The target is bacterial bis(5'-nucleosyl)-tetraphosphatase (asymmetrical).

Target sequence: MNKEFSAGAVIFKREGDKILFLVIYSKRNNIWSFPKGHLERGETEKQAALREIKEEVGLDNLQFVEGFIEKIRYDTVSKRLPFQGERIEKYVTYFLCEIKFQDIIVDGREIADYKFLPLDKAEQMIKFRNLTILLRRAYDFLQGM

Starting antibody Fv, with heavy (HC) and light (LC) chains each numbered sequentially: VH: QVQLQESGPGLVKPSETLSLTCTVSGFSLSGYEWHWVRQAPGKGLEWLGVIDSRGIPLYNTPFTSRLTISVDTSKNQFSLKLSSVTAADTAVYYCARDDSNVVDHWGQGTLVTVSS VL: EIVLTQSPDFQSVTPKEKVTITCRASQSVFDELHWYQQKPDQSPKLLIKHASELVSGIPSRFSGSGSGTDFTLTINSLEAEDAATYYCQQNIYSPSTFGQGTKLEIK

Modelled complex:
């Protein structure tokens, strides 16, 4: 089975003692999720994540949380050349990134909206089961810092 | 070959805790997710919850206050505890493997009867 | 929660007939709909994954189709051994849910 690779991040900010997670609305999939996108030739996973985050939500001053790298694997139908329409194995690497005072600027084409939410509210918005587990892993990791 | 085997008491008294263990052989728990599903006599399949290999569970909404799923990677096992049981909890309990969002292997199931 | 509604609940069938079972989701599950067979006193067995992908070792008389909300399991030329209860499942959203089941019996 052909494989596709993407990278992205669970992004959070702190407001006092609260942790708020960034969730974004995908127009194509009609879901709330985290920013991610395909690796381009010659990119590392971190480079791809930074590029996609900048493109999708306009953020470029991110601090990677050391030690958090989480991979999600699932089968799906590719929406991109060269495998468009074929079933592929998809691998998505998620980092954990802190931001401070930055405005969000969604791209408007693929991403229509965003929210910063505490864990319980973010879990209500994230519908995909594998992303809910990822979010909880991120929260647990931050609590153990 | 992946094999899953449920074990635990077949009879549990009302108000007590139902406790089951699934022993996994042929594969490590890592890289997969692990489900509990039950089936009351003559009824359909009911999803209870899932746990990943690092111990993060998700539960079906009616069970969030009574259900605990846990993992023991050193024994290659995961488990179910359902507290405050009633006759409505009488069912065959299945453990199952999830590979990339597809539940592809099931244990043989174990009947648990809740009765005085 | 995503409700999966199967049709029919029960069907009595003659060997060699074509059998069609449907599953309707209350909202789109894309192609992430799986079909299981459960014979009496046995655990479920995966037949079809991702709406249309036949699992290795499953007879080619079984096929699946559909996407979004409407899905179909087809048995072309039923065999006596196909008498069982059939379930659809979605597993990409939490909670994971099953259809209510479709029981096939041999006439």
């Amino acid at each position: 089975m052909n494989k596709e690779f993407s990278a992205g991040a669970v992004i959070f900010k702190r407001e006092g003692d609260k942790i708020l997670f960034l969730v974004i609305y995908s127009k194509r999939n009609n879901i709330w999720s985290f920013p991610k996108g395909h690796l381009e030739r010659g990119e590392t996973e971190k480079q791809a994540a930074l590029r996609e985050i900048k493109e999708e939500v306009g953020l470029d001053n991110l601090q990677f949380v050391e030690g958090f790298i989480e991979k999600i694997r699932y089968d799906t139908v590719s929406k991109r050349l060269p495998f468009q329409g074929e079933r592929i194995e998809k691998y998505v690497t998620y980092f954990l990134c802190e931001i401070k005072f930055q405005d969000i600027i969604v791209d408007g084409r693929e991403i229509a909206d965003y929210k910063f939410l505490p864990l319980d509210k973010a879990e209500q918005m994230i519908k995909f089961r594998n992303l809910t587990i990822l979010l909880r892993r991120a929260y647990d990791f931050l609590q153990g810092m | 070959q992946v094999q899953l085997q449920e074990s635990g008491p077949g009879l549990v008294k009302p108000s007590e805790t139902l406790s089951l263990t699934c022993t996994v052989s042929g594969f490590s728990l890592s890289g997969y997710e692990w489900h509990w599903v039950r089936q009351a006599p003559g009824k359909g399949l009911e999803w209870l919850g899932v746990i990943d290999s690092r111990g993060i569970p998700l539960y079906n909404t009616p069970f969030t206050s009574r259900l605990t799923i846990s993992v023991d990677t050193s024994k290659n096992q995961f488990s179910l505890k359902l507290s405050s049981v009633t006759a409505a909890d009488t069912a065959v309990y299945y453990c199952a493997r999830d590979d990339s969002n597809v539940v592809d292997h099931w244990g043989q199931g174990t009947l648990v009867t809740v009765s005085s | 929660e995503i409700v999966l509604t199967q049709s029919p609940d029960f069907q009595s069938v003659t060997p060699k007939e074509k059998v069609t079972i449907t599953c309707r989701a209350s909202q789109s599950v894309f192609d992430e709909l799986h079909w299981y067979q459960q014979k009496p006193d046995q655990s479920p067995k995966l037949l079809i994954k991702h709406a249309s992908e036949l699992v290795s070792g499953i007879p080619s008389r079984f096929s699946g189709s559909g996407s979004g909300t409407d899905f179909t399991l087809t048995i072309n030329s039923l065999e006596a051994e196909d008498a069982a209860t059939y379930y659809c499942q979605q597993n990409i959203y939490s909670p994971s849910t099953f259809g209510q089941g479709t029981k096939l019996e041999i006439k």

All structures and binding effects described here are computed predictions, not experimental measurements.

## HC p.Arg54Pro

With HC p.Arg54Pro, affinity for the target is predicted to decrease. In the parent sequence, this CDR-H2 arginine forms a salt bridge with target Glu70, whereas proline only grazes target Arg137. Losing the charge pair is the likely cost, although proline may also constrain the loop. Arginine stays.

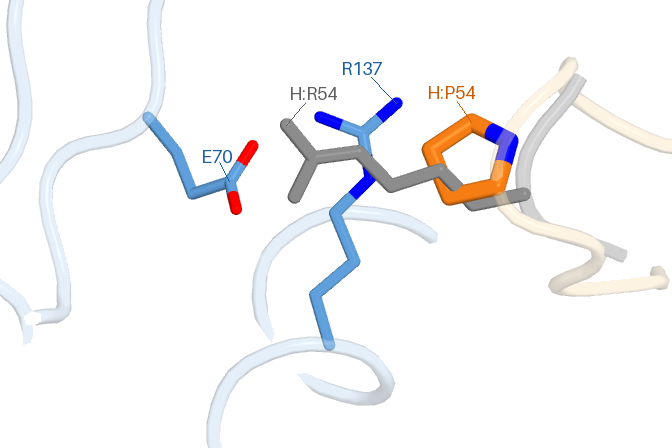
HC p.Arg54Pro is shown with the old side chain in gray, the new one in orange, and target Glu70 and Arg137 in blue. Only one of the repeated predictions is pictured each time, with dashes for its possible hydrogen bonds; the discussion ignores those that don't recur across predictions.

## HC p.Pro57Thr

Here HC p.Pro57Thr raises predicted binding. Both residues hydrogen-bond to target Arg136 through the CDR-H2 backbone, so the contacts do not explain the gain. The mutation joins the parent sequence.

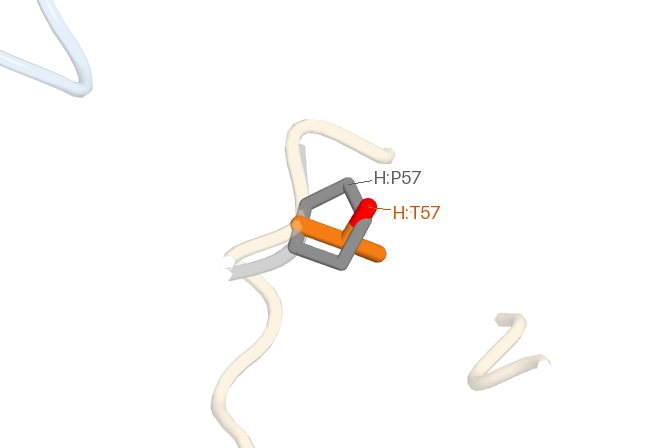
HC p.Pro57Thr is shown with no target residue near enough to draw.

## LC p.Glu32Gln

The LC p.Glu32Gln variant gains predicted affinity. The CDR-L1 glutamate makes only marginal contact with target Asp75, while glutamine hydrogen-bonds to that residue's backbone. An amide probably suits this spot because it can donate a hydrogen bond and brings no negative charge near the aspartate. The mutation is carried forward.

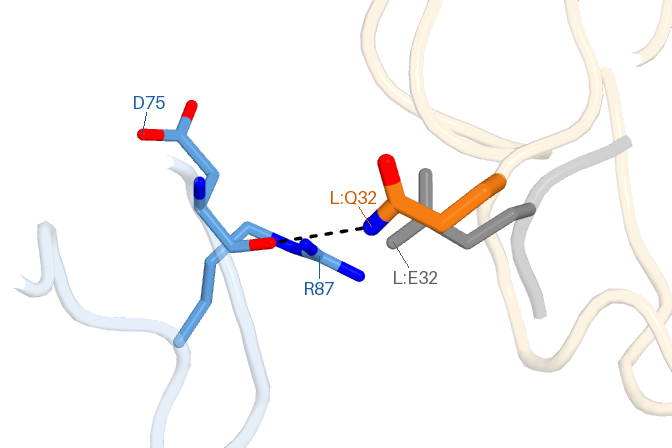
LC p.Glu32Gln appears beside target Asp75 and Arg87.

## LC p.Tyr93Trp

The LC p.Tyr93Trp variant is expected to bind the target less well. Tyrosine in CDR-L3 rests against target Lys127 and Phe128, and tryptophan keeps these contacts while also reaching target Ile31. Elsewhere, LC Glu53 gains a salt bridge to target Arg87, and LC Ser94 a backbone hydrogen bond to target Lys127. These additions leave the decline unexplained, and show that more contacts need not mean a better design. Tyrosine is retained.

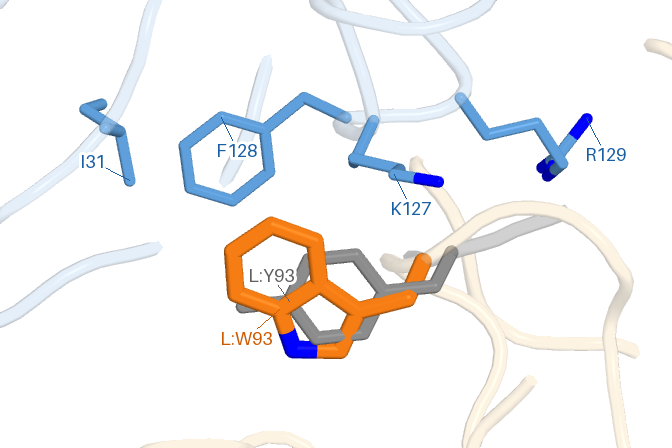
LC p.Tyr93Trp is drawn with target Ile31, Lys127, Phe128 and Arg129.

## LC p.Asn91Asp

The computed effect of LC p.Asn91Asp on binding is neutral. This CDR-L3 position keeps its backbone hydrogen bond to target Arg129, and its side-chain hydrogen bond becomes a salt bridge. HC Glu33 and HC Asp98 already pair with that arginine, so another carboxylate may add too little to repay the cost of shedding its water. The parent sequence is unchanged.

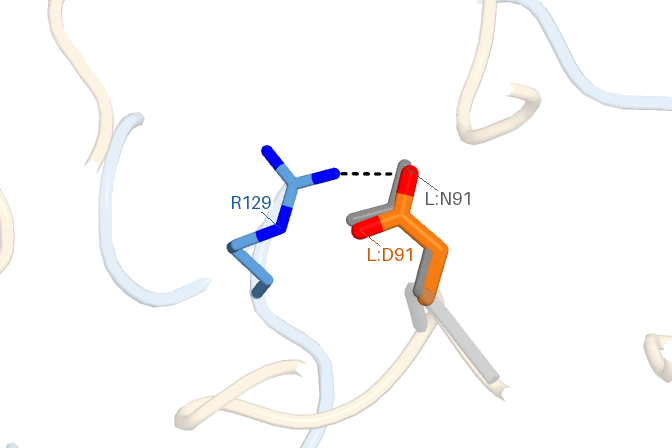
LC p.Asn91Asp appears next to target Arg129.

## HC p.Glu33Tyr

Compared with the parent sequence, the HC p.Glu33Tyr variant is predicted to bind more tightly. The CDR-H1 glutamate's salt bridge to target Arg129 gives way to tyrosine packing against target Arg129 and Ile133. An aromatic ring can cover both an arginine and an aliphatic side chain, and HC Asp98 remains to balance the charge.

The surroundings shift as well. The HC Gly31 backbone now hydrogen-bonds to target Arg73, HC Ser100 meets target Tyr74, and HC Asn101 hydrogen-bonds to target Asn130. LC Glu53 no longer sits close to the like-charged target Asp75, while LC Asn91 loses its hydrogen bonds to target Arg129. The benefit may therefore reflect both the ring and these adjustments. The mutation enters the parent sequence.

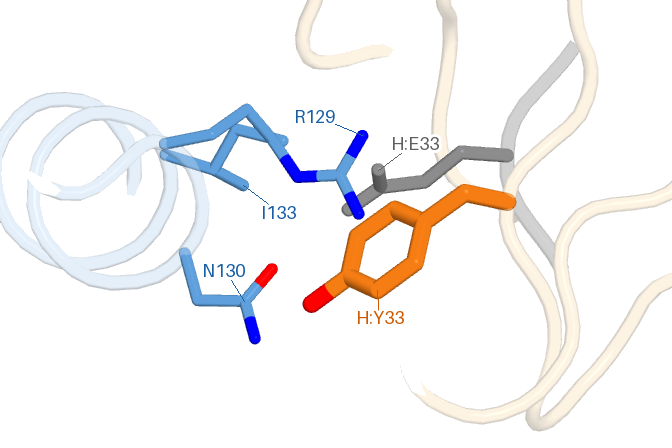
HC p.Glu33Tyr is shown with target Arg129, Asn130 and Ile133.

## HC p.Tyr32His

With HC p.Tyr32His, affinity is expected to stay about level. Either ring at this CDR-H1 position merely brushes target Arg73, which suggests there is little to gain or lose in the exchange. Tyrosine stays.

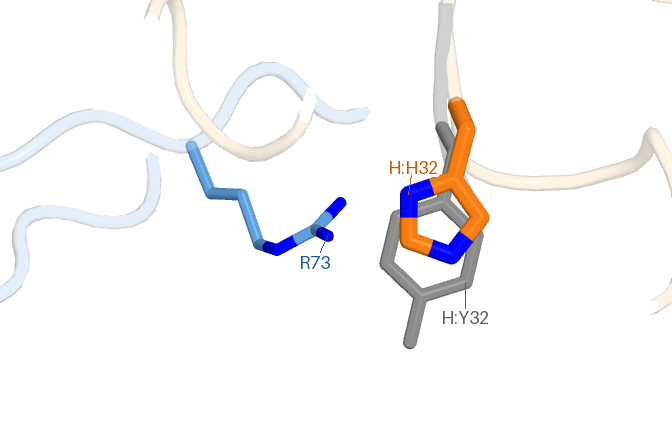
HC p.Tyr32His is drawn near target Arg73.

## HC p.Ile56Leu

Here HC p.Ile56Leu keeps modelled binding steady. Both isomers pack from CDR-H2 against Ile133, Arg136 and Arg137 on the target helix, so the branching seems unimportant. A salt bridge also forms between HC Asp52 and target Arg137, without evident benefit. The mutation is not adopted.

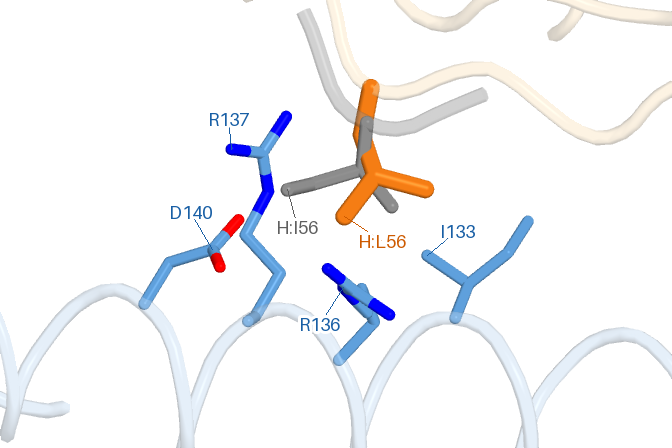
HC p.Ile56Leu appears with target Ile133, Arg136, Arg137 and Asp140.

## HC p.Asp99Tyr

The HC p.Asp99Tyr variant roughly keeps its predicted affinity. Aspartate in CDR-H3 forms a salt bridge with target Arg73. Tyrosine instead lies against that arginine and hydrogen-bonds to it and to target Glu89, plausibly making up for the lost charge pair. The parent sequence keeps aspartate.

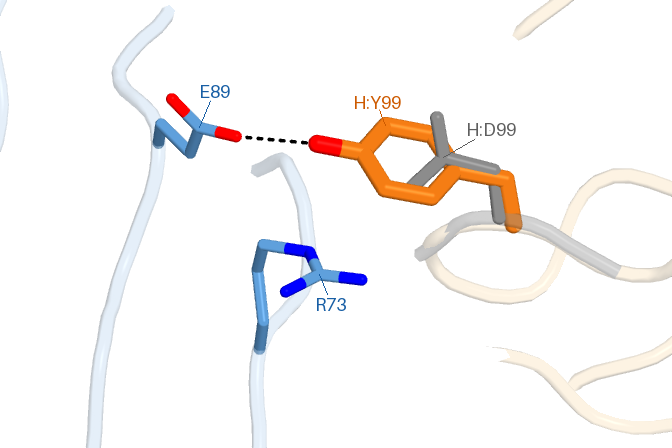
HC p.Asp99Tyr is shown beside target Arg73 and Glu89.

## LC p.Tyr93Glu

The LC p.Tyr93Glu variant is predicted to bind about as well as the parent sequence. Glutamate retains tyrosine's contact with target Lys127 but not with Phe128, and LC Ser94 stops packing against target Arg129. The lost packing may matter little, or a negative charge near the lysine may offset it. The mutation is set aside.

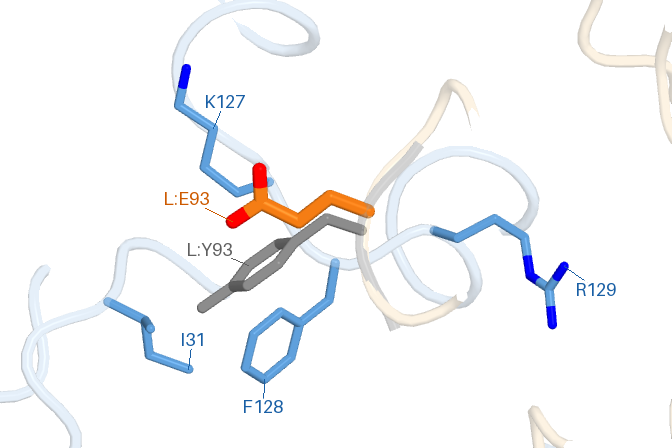
LC p.Tyr93Glu is drawn with target Ile31, Lys127, Phe128 and Arg129.

## LC p.Tyr93Leu

For LC p.Tyr93Leu, the predicted effect on binding is neutral. Leucine touches target Lys127 and Phe128 as tyrosine does, and LC Ser94 gains a backbone hydrogen bond to that lysine. An aromatic ring thus appears dispensable here. The parent sequence stands.

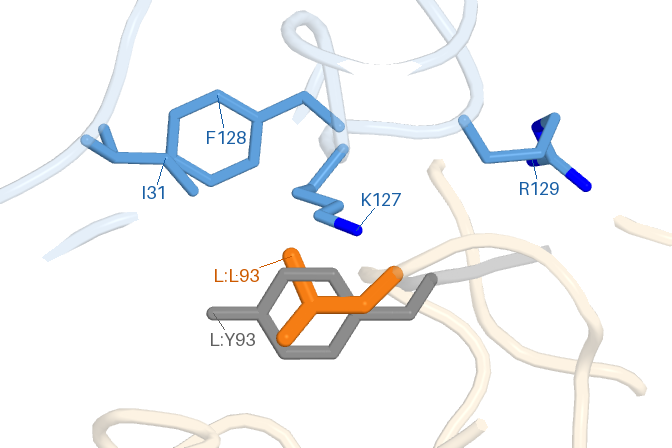
LC p.Tyr93Leu appears among target Ile31, Lys127, Phe128 and Arg129.

## HC p.Leu58Trp

Against the parent sequence, the HC p.Leu58Trp variant is computed to bind far more weakly. This CDR-H2 leucine nestles among Arg129, Thr132, Ile133 and Arg136 of the target helix. Tryptophan keeps only the Arg136 contact, and HC Tyr33 loses its packing against target Arg129.

HC Ile56 now reaches target Asp140 and LC Asn91 regains its hydrogen bonds to target Arg129, but these do not compensate. The indole is probably too bulky for the space that leucine fills. Leucine is retained.

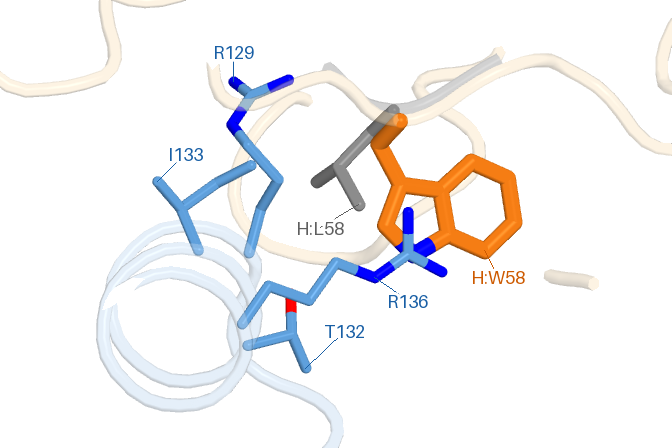
HC p.Leu58Trp is shown with target Arg129, Thr132, Ile133 and Arg136.

## LC p.Tyr93Phe

With LC p.Tyr93Phe, predicted affinity is essentially unchanged. Phenylalanine preserves the packing against target Lys127 and Phe128 and adds target Ile31, so the hydroxyl seems unnecessary. Tryptophan also reaches that isoleucine, which suggests that its penalty comes from its bulk or shape rather than from the contact itself. Tyrosine stays.

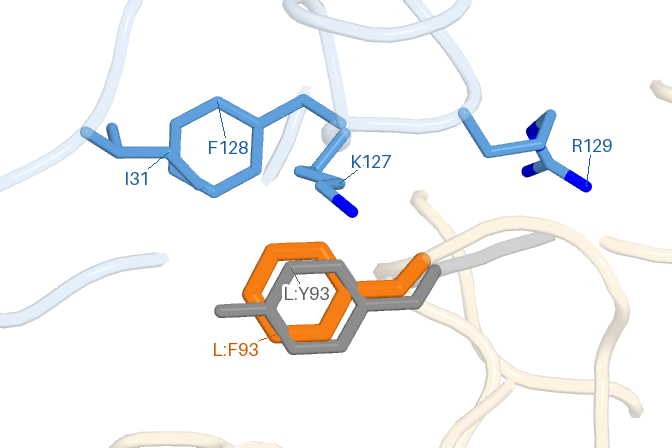
LC p.Tyr93Phe is drawn beside target Ile31, Lys127, Phe128 and Arg129.

## HC p.Arg54Lys

Here HC p.Arg54Lys leaves computed binding about the same. Like arginine, lysine pairs with target Glu70 and lies against target Arg137 despite their shared charge. HC Asp52 also gains a salt bridge to target Arg137. Taken with the proline variant, this suggests that either long, positive side chain can serve. Arginine is kept.

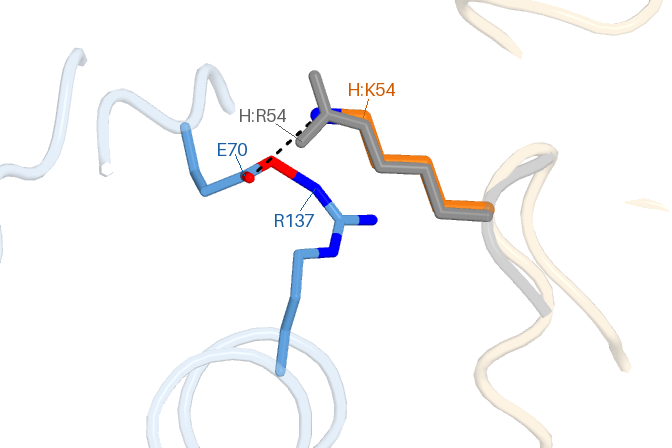
HC p.Arg54Lys appears with target Glu70 and Arg137.

## The resulting design

The best design combines HC p.Pro57Thr, LC p.Glu32Gln and HC p.Glu33Tyr. It is predicted to bind far better than the starting antibody, and its interface is modelled with confidence.

Final sequence: VH: QVQLQESGPGLVKPSETLSLTCTVSGFSLSGYYWHWVRQAPGKGLEWLGVIDSRGITLYNTPFTSRLTISVDTSKNQFSLKLSSVTAADTAVYYCARDDSNVVDHWGQGTLVTVSS VL: EIVLTQSPDFQSVTPKEKVTITCRASQSVFDQLHWYQQKPDQSPKLLIKHASELVSGIPSRFSGSGSGTDFTLTINSLEAEDAATYYCQQNIYSPSTFGQGTKLEIK

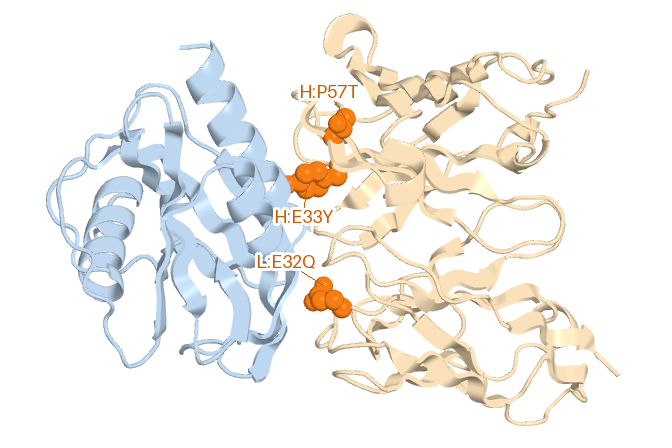
The final complex shows the target in pale blue and the binder in pale orange, with side chains that differ from the start as orange spheres.

## What the target asks of a binder

Along the target helix from Arg129 to Arg137, the predictions favor well-fitted packing: tyrosine at HC 33, leucine at HC 58, and isoleucine or leucine at HC 56. They also prefer threonine to proline at HC 57, for reasons the contacts do not reveal.

Around this patch, they favor arginine or lysine at HC 54 facing target Glu70, and a neutral amide at LC 32 facing target Asp75. Aspartate and tyrosine serve about equally at HC 99, against target Arg73. The modelled interface also pairs HC Asp98 with target Arg129 and LC Asp31 with target Arg87, and sets LC Phe30 and LC Ile92 against target Phe128, although no variant tests these positions.

LC 93 accepts tyrosine, phenylalanine, leucine or glutamate. The predictions argue against tryptophan there, against proline at HC 54, and most strongly against tryptophan at HC 58.